The target is bacterial phage tail protein X.

Target sequence: MSVMYRTKQADVLDAVVFKYYDGQPGALEQVLDANKGIADYGAILPAGVEIDFPELPKPSVKESVRLW

Starting antibody Fv, with heavy and light chains each numbered sequentially: VH: EVQLVESGGGLVQPGGSLRLSCAASGFTFSKFIMNWVRQAPGKGLEWVGEIKSEGSTYTTHYAESVKGRFTISRDDSKNSLYLQMNSLKTEDTAVYYCARGRPKDLYFFVKGESYSPWGQGTTVTVSS VL: DIVMTQTPLSLSVTPGQPASISCKSSQSLLHDDGVDYLNWVLQKPGQSPQRLIYEASRRASGVPDRFSGSGSGTDFTLKISRVEAEDVGVYYCMQNLGPLTFGQGTKLEIK

Predicted structure:
């Protein structure tokens, strides 16, 4: 299963990536890797580009160790 | 693959309450809008309500026919969707389906999805 | 609410013949991203609903290519080029531009 995004005119890729992945670190690099050639559009995207948004591991939520 | 399994249906008297559950698997549940849809016997499909994803602060919306009586919630850690139904009426008698909505909002979609983001349904009967 | 109106409400079709179902919406379903937020859903007898078409014309995975969707704005059509026995059921159009609304359903039967 693949979640896709269809761009609006003048979308900025890293802003869309940030919105979808809720700011998860490394997400932009993963999207670029899954979408070879998307960087050729530059920082501002034309409308109608379909971008694959791969599943990433959820950020690890480590329970805090409480020292009393 | 994608599965949605509803449970919690049953027979209840008018004015009563039920809580329906939907267990989700095969997709990143927390990224999707989730819906409840119902179908009265011999009738068509009727939207009950939606709950948005965490990125949209879990905002809920309801059909006018159930507003104030039904509450939708979700627990993303358990991949579960819920419908709390209070003050039930005979016209609430239906099969209740949970249905996967869009990922996030309008500009996102799922490519190549097979058959369904719908469950098999759970039956609620409201009768004296 | 966006009202969805289907015609016809029932069809009886000889196997191998085409079928066509119309859906009209009270508001345009074409969003500013160039997408029509119109879906076709089939409910086979005794089963839960299953999506056939999304974005007016895109087939869901596993849906045979004899199913096709067309139209834009407020007028949409589902076509089945050659009806088979497994196609029996009730077909609904559904919009997901806003809170979901459904057409009344079209029951397809085999003659």
């Amino acid at each position: 299963m693949s979640v896709m995004y269809r761009t609006k005119q003048a979308d900025v890729l890293d802003a869309v990536v940030f919105k979808y992945y809720d700011g998860q670190p490394g997400a932009l690099e993963q999207v670029l890797d899954a979408n070879k050639g998307i960087a050729d559009y530059g920082a501002i995207l034309p409308a109608g580009v379909e971008i694959d948004f791969p599943e990433l591991p959820k950020p690890s939520v480590k329970e805090s160790v409480r020292l009393w | 693959e994608v599965q949605l399994v509803e449970s919690g249906g049953g027979l209840v008297q008018p004015g009563g309450s039920l809580r329906l559950s939907c267990a989700a698997s095969g997709f990143t549940f927390s990224k999707f809008i989730m819906n409840w849809v119902r179908q009265a016997p011999g009738k068509g499909l009727e939207w009950v309500g939606e709950i948005k994803s965490e990125g949209s602060t879990y905002t809920t919306h309801y059909a006018e026919s159930v507003k104030g009586r039904f509450t939708i919630s979700r627990d993303d850690s358990k991949n579960s969707l819920y419908l709390q139904m209070n003050s039930l009426k005979t016209e609430d008698t239906a099969v209740y389906y949970c249905a996967r909505g869009r990922p996030k909002d309008l500009y996102f979609f799922v490519k190549g999805e097979s058959y369904s983001p719908w469950g098999q349904g759970t039956t609620v009967t409201v009768s004296s | 609410d966006i009202v969805m109106t289907q015609t016809p409400l029932s069809l009886s079709v000889t196997p191998g013949q085409p079928a066509s179902i119309s859906c009209k919406s009270s508001q345009s379903l074409l969003h500013d991203d160039g997408v029509d937020y119109l879906n076709w859903v089939l409910q086979k007898p005794g089963q839960s609903p299953q999506r056939l078409i999304y974005e007016a014309s895109r087939r869901a995975s596993g849906v045979p290519d004899r199913f096709s969707g067309s139209g834009s704005g407020t007028d949409f059509t589902l076509k089945i080029s050659r009806v088979e026995a497994e196609d029996v059921g009730v077909y609904y159009c559904m919009q997901n531009l806003g809170p979901l609304t459904f057409g009344q359903g079209t029951k397809l039967e085999i003659k």

Every structure and outcome below reflects how a computational model sees the interface, and none has been measured in a lab.

## Mutant 1: proline in CDR-L1

What does light V35P do to the starting design?

Prediction: The mutant is expected to bind more tightly and becomes the parent sequence. Proline rests against target R6, as valine did. Elsewhere, heavy K111 gains a salt bridge to target E50, and light D33 meets target A47. Proline restricts the backbone, so it may hold the loop in a useful shape.

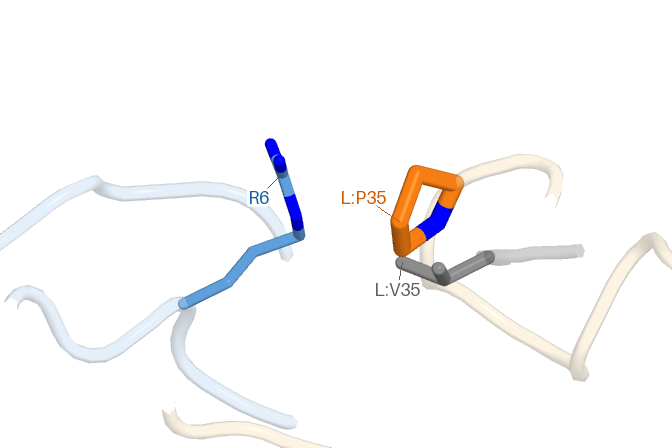
Light V35P beside target R6, with the old side chain gray, the new one orange and the target blue. The close-ups each come from a single predicted structure, whose polar contacts are dashed; the discussion ignores those that don't recur across predictions.

## Mutant 2: changes in three loops

How does heavy S56G/Y107I/V110G with light P35Y fare?

Prediction: The calculation strongly disfavors it and cannot place the antibody reliably. In the parent sequence, heavy Y107 lies against target Y5 and K8, heavy V110 against target M1, and light P35 against target R6. Shrinking the CDR-H3 side chains may remove useful packing, but no mutation is isolated.

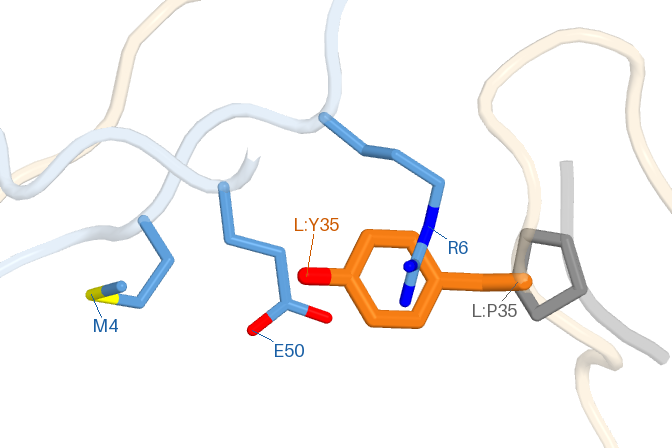
Light P35Y, overlaid on the parent's pose, near target M4, R6 and E50.

## Mutant 3: leucine in CDR-H3

What happens with heavy P103L?

Prediction: This mutation is predicted to stabilize the complex and is carried forward. Proline touched only target V3, while the longer leucine also reaches target Y20. That added hydrophobic contact may outweigh losses elsewhere, including the salt bridge from heavy K111 to target E50. Heavy E113 also replaces heavy F32 against target M1.

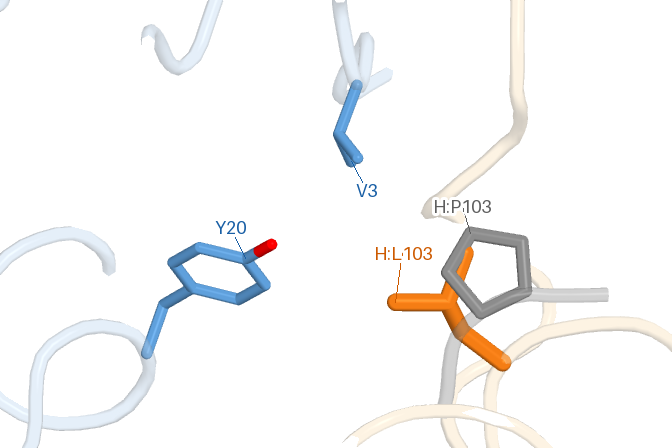
Heavy P103L with target V3 and Y20.

## Mutant 4: histidine and proline

What about heavy S56G/Y107H/V110P with light P35Y?

Prediction: Binding is predicted to be weaker, so the parent sequence stays. Heavy H107 preserves tyrosine's contacts, and light Y35 adds a hydrogen bond to target R6. However, heavy P110 only grazes target V3, and heavy positions 110 and 113 both lose target M1. Uncovering that methionine may cost more than the new polar contacts return.

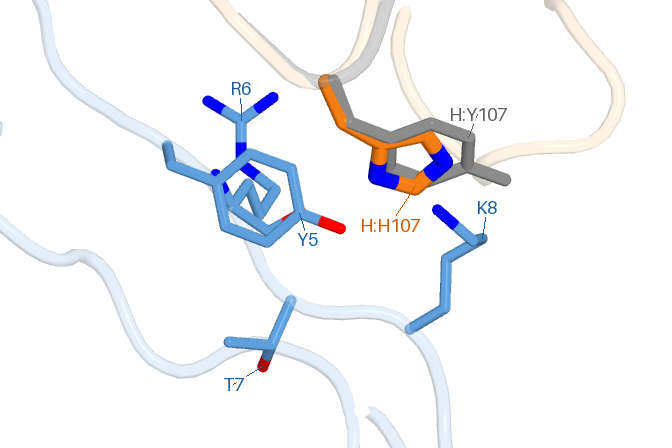
Heavy Y107H alongside target Y5, R6, T7 and K8.

## Mutant 5: CDR-H1 and CDR-H3

How does the complex respond to heavy G26F/T28M/Y107E/F108L?

Prediction: It is predicted to be greatly destabilized, with no dependable binding geometry. The mutations remove the hydroxyl of heavy T28, a hydrogen-bond partner of target E55, along with the rings of heavy Y107 and F108. The latter nestled among target Y5, Y20 and F53. Any of these losses could matter.

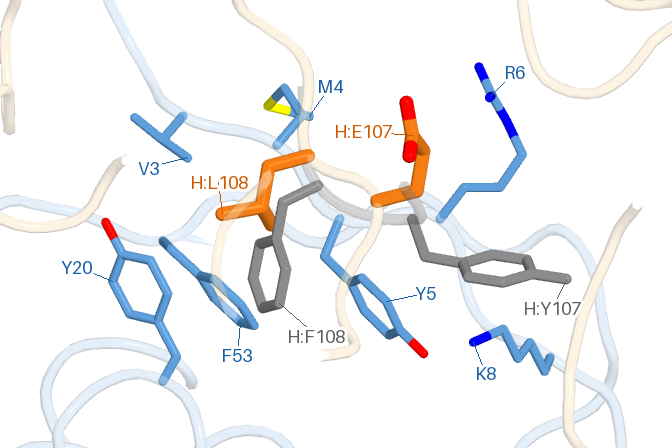
Heavy Y107E/F108L near target Y5, R6, K8, Y20 and F53.

## Mutant 6: glycine to aspartate

What is the effect of heavy G101D in CDR-H3?

Prediction: Modelled binding is much weaker. Neither residue makes lasting contact with the target, so contacts do not explain this. The loop may need glycine's flexibility, or may lack room for a charged side chain.

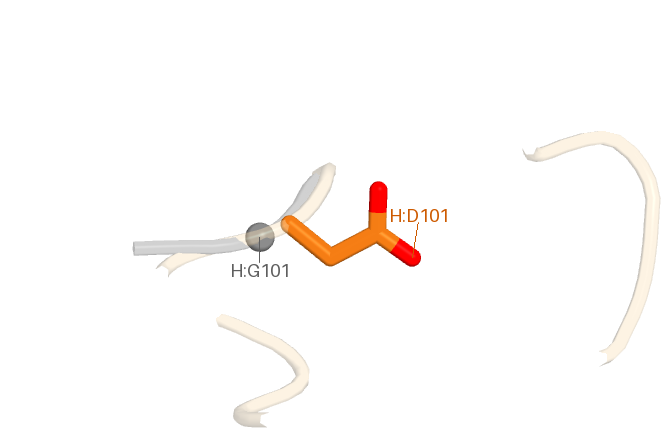
Heavy G101D, with no target residue near enough to show.

## Mutant 7: along CDR-H3

Where does heavy D105P/F108Y/K111R with light P35A land?

Prediction: It is heavily disfavored by the calculation, and its position on the target is uncertain. Heavy F108Y brings a polar hydroxyl to the target's aromatic cluster. Heavy D105P could distort the loop, whose K111 forms a backbone hydrogen bond with target S2. These effects cannot be separated.

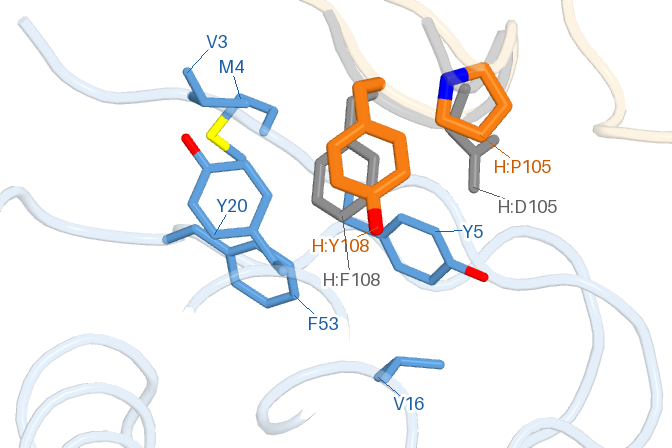
Heavy D105P/F108Y near target Y5, V16, Y20 and F53.

## Mutant 8: an isomer swap

Does heavy L103I make a difference?

Prediction: Yes, the mutant is predicted to bind more weakly. Isoleucine keeps target V3 but, like the original proline, misses target Y20. Light P35 also loses target R6. Leucine branches farther from the backbone, which may give it a better reach here.

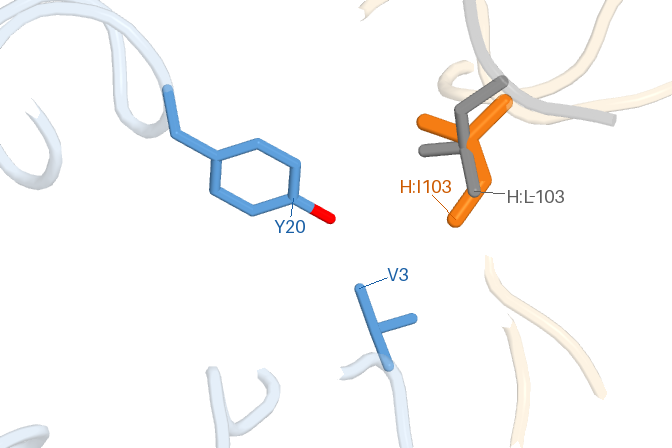
Heavy L103I with target V3 and Y20.

## Mutant 9: asparagines and an aspartate

What comes of heavy T28N/V110N/E113N with light G34D?

Prediction: Much weaker binding is expected, and the model settles on no clear arrangement. Heavy V110 and E113 both lay against target M1, and short, polar asparagines are plausibly poor partners for methionine. Heavy T28's hydrogen bond to target E55 is also at risk.

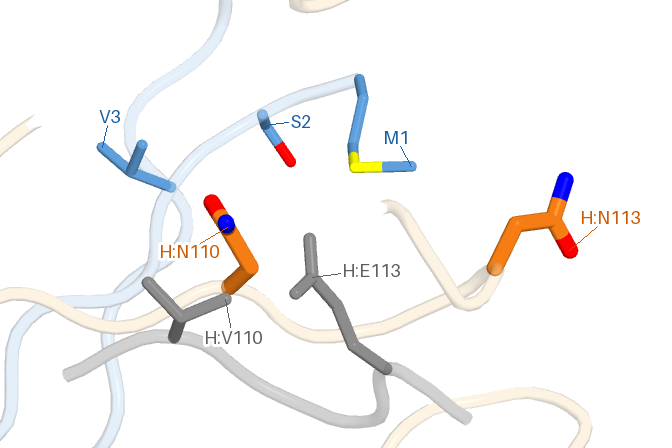
Heavy V110N/E113N beside target M1, S2 and V3.

## Mutant 10: tyrosine in CDR-L1

How does light D33Y compare with the parent sequence?

Prediction: The calculation disfavors it. Aspartate brushed target A47, while tyrosine only skims target R6, so the ring finds little to rest on. Heavy F32 regains target M1, and the contacts offer no clear reason for the decline.

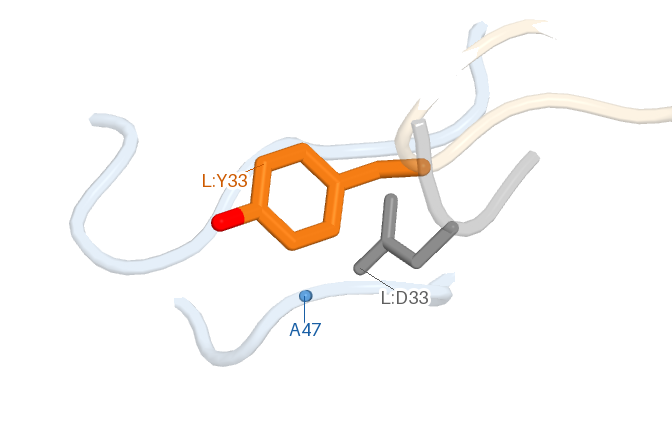
Light D33Y with target A47.

## Mutant 11: charge and shape

What follows from heavy R100E/Y107L/F109I, all in CDR-H3?

Prediction: The set is predicted to destabilize the complex severely, leaving no trustworthy structure. Heavy Y107 and F109 formed backbone hydrogen bonds with target R6 and M4, respectively, while their rings covered neighboring side chains. Aliphatic replacements may support that pairing poorly, though the charge reversal near target M1 could also contribute.

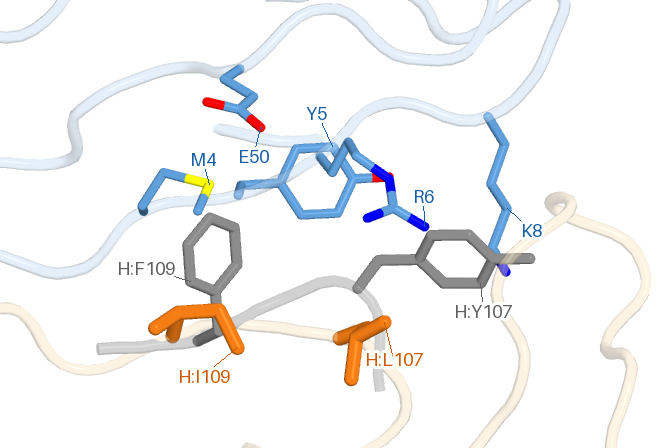
Heavy Y107L/F109I with target M4, Y5, R6, K8 and E50.

## Mutant 12: isoleucine at heavy 108

What does heavy F108I do by itself?

Prediction: Computed binding is far weaker, and the antibody has no well-defined placement. This time the effect belongs to one position. Branched isoleucine probably cannot reproduce the fit of a flat ring against target Y5, Y20 and F53.

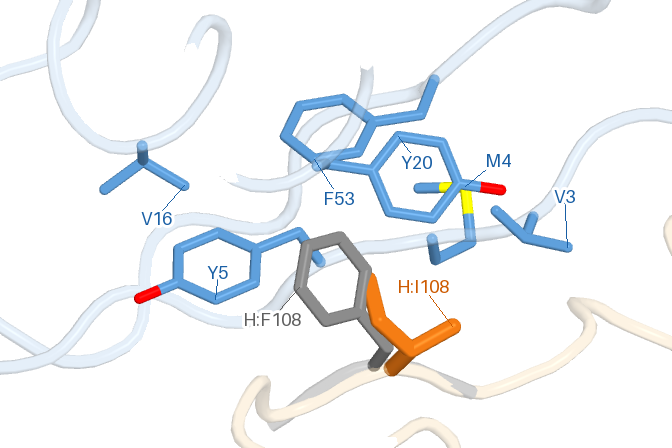
Heavy F108I among target V3, Y5, Y20 and F53.

## Mutant 13: two heavy loops

How is heavy T28A/D105N/F108L/V110I judged?

Prediction: It is strongly disfavored by the calculation. Heavy L108 still reaches the target's aromatic cluster, and heavy I110 touches target M1 and V3. But heavy A28 loses the hydrogen bond to target E55, and heavy K31 loses both target Y20 and its salt bridge to target D22. The loosened CDR-H1 and the missing ring are both plausible causes.

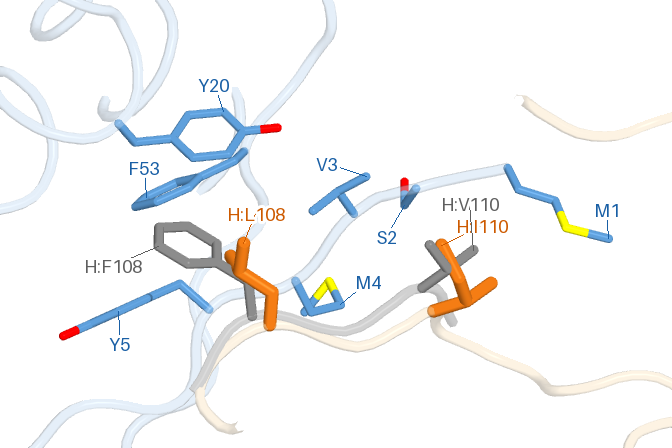
Heavy F108L/V110I near target M1, V3, Y5, Y20 and F53.

## Mutant 14: both chains

What results from heavy R100F with light G34I/G98E?

Prediction: Tighter binding is predicted, making this the new parent sequence. Heavy F100 settles against target M1, which arginine only grazed. Light I34 makes glancing contact with target R6, while light E98 in CDR-L3 has no steady target partner. Phenylalanine suits methionine chemically, but it cannot be credited separately.

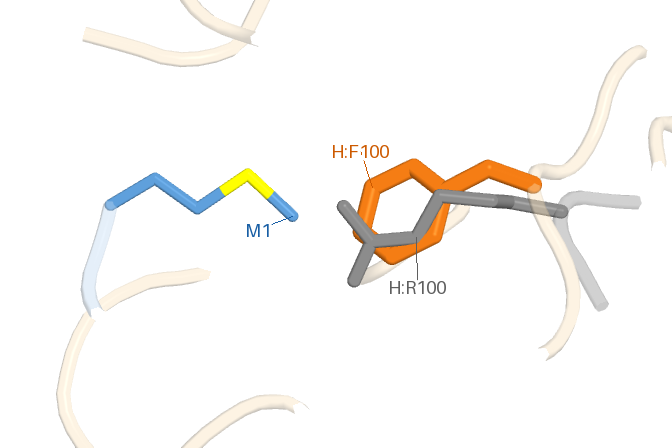
Heavy R100F next to target M1.

## Mutant 15: methionine at heavy 108

How does heavy F108M perform?

Prediction: This mutant is expected to bind much more weakly, and its docking is unresolved. Methionine is hydrophobic and flexible, yet it shares isoleucine's outcome. Target Y5, Y20 and F53 seem to call for phenylalanine's rigid aromatic shape.

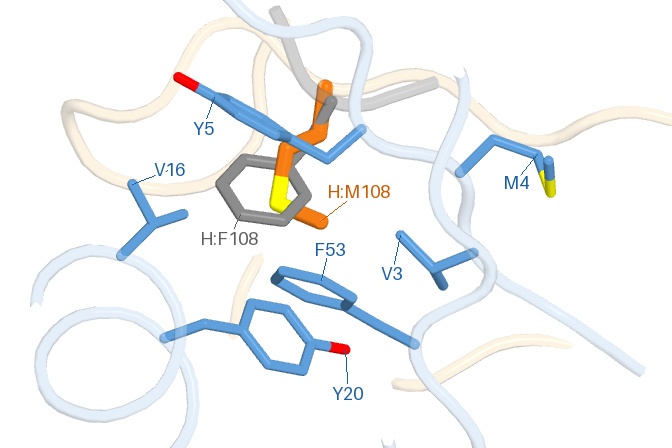
Heavy F108M among target Y5, V16, Y20 and F53.

## Mutant 16: charge in CDR-H2

Does the charge reversal heavy K52E matter?

Prediction: Modelled binding is essentially unchanged, and the parent sequence is kept. Neither side chain engages the target consistently. Heavy E54 now sits near the like-charged target D22, with no evident net penalty.

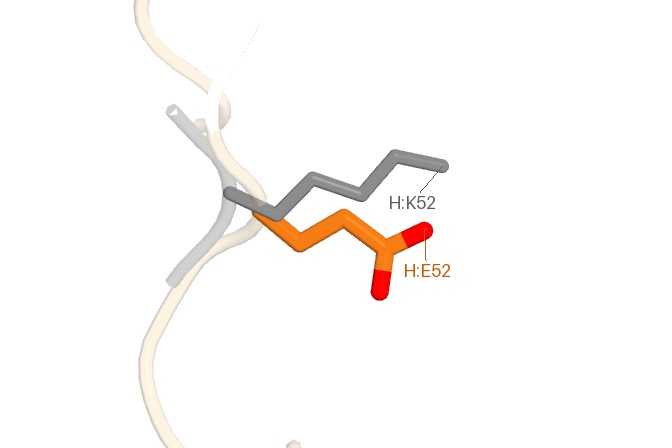
Heavy K52E, with no target residue close enough to draw.

## Mutant 17: CDR-H2 and CDR-H3

What does heavy K52E/F100R/Y115R/S116G bring?

Prediction: The calculation favors it, and it becomes the parent sequence. The restored heavy R100 lies against target M1, so that contact does not require phenylalanine. Heavy R115 gives up tyrosine's contact with target M1, and heavy E52 and G116 have no lasting target partners. Contacts do not explain the gain. Since heavy K52E alone was neutral, a change in how CDR-H3 sits is one possibility.

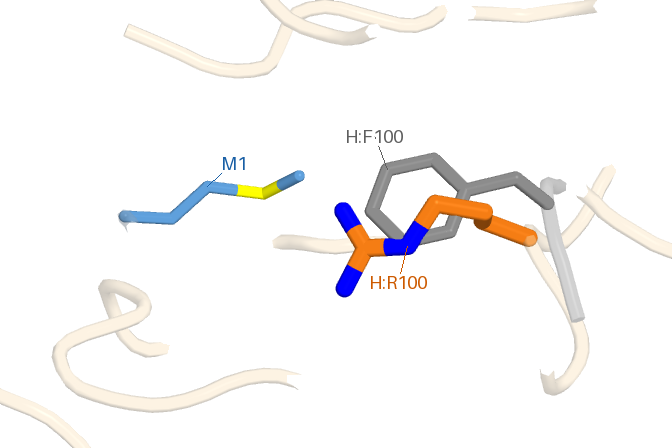
Heavy F100R next to target M1.

## The resulting design

Mutant 17 is the best overall and is predicted to bind much more tightly than the start, with a confidently modelled interface. It carries heavy K52E/P103L/Y115R/S116G and light G34I/V35P/G98E.

Final sequence: VH: EVQLVESGGGLVQPGGSLRLSCAASGFTFSKFIMNWVRQAPGKGLEWVGEIESEGSTYTTHYAESVKGRFTISRDDSKNSLYLQMNSLKTEDTAVYYCARGRLKDLYFFVKGESRGPWGQGTTVTVSS VL: DIVMTQTPLSLSVTPGQPASISCKSSQSLLHDDIPDYLNWVLQKPGQSPQRLIYEASRRASGVPDRFSGSGSGTDFTLKISRVEAEDVGVYYCMQNLEPLTFGQGTKLEIK

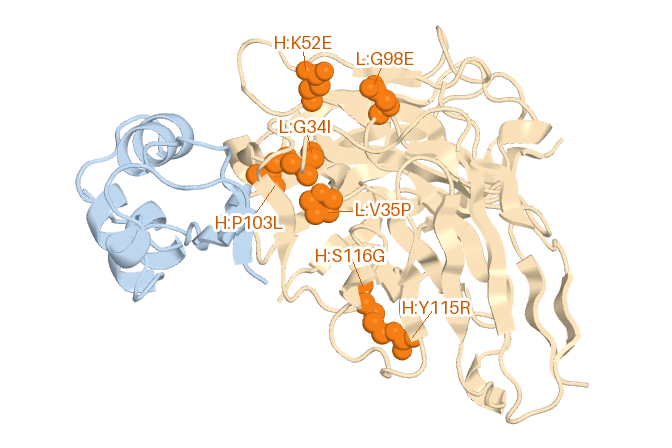
The final complex, with the target pale blue, the binder pale orange and side chains that differ from the start as orange spheres.

## What this target wants

The predictions favor a CDR-H3 that pairs with the target's N-terminal strand. Heavy Y107, F109 and K111 make backbone hydrogen bonds to target R6, M4 and S2, respectively. The clearest side-chain preference is phenylalanine at heavy 108, facing target Y5, Y20 and F53.

Around that core, the calculations favor leucine at heavy 103 beside target V3, although its contact with target Y20 is absent from the final model. They also favor proline over valine at light 35, next to target R6. The best design surrounds target M1 with heavy V2, F27, F32, R100 and V110, a mostly hydrophobic group. Polar partners complete the interface: heavy T28 and K31 meet target E55 and D22, while light E55 and R58 form salt bridges with target R6 and E50.

The predictions argue against aliphatic residues at heavy 108, aspartate at heavy 101, isoleucine at heavy 103 and tyrosine at light 33. Every mutant replacing heavy T28, Y107, F109 or V110 is also disfavored, though those positions change only in combinations, so the case for keeping each is less certain.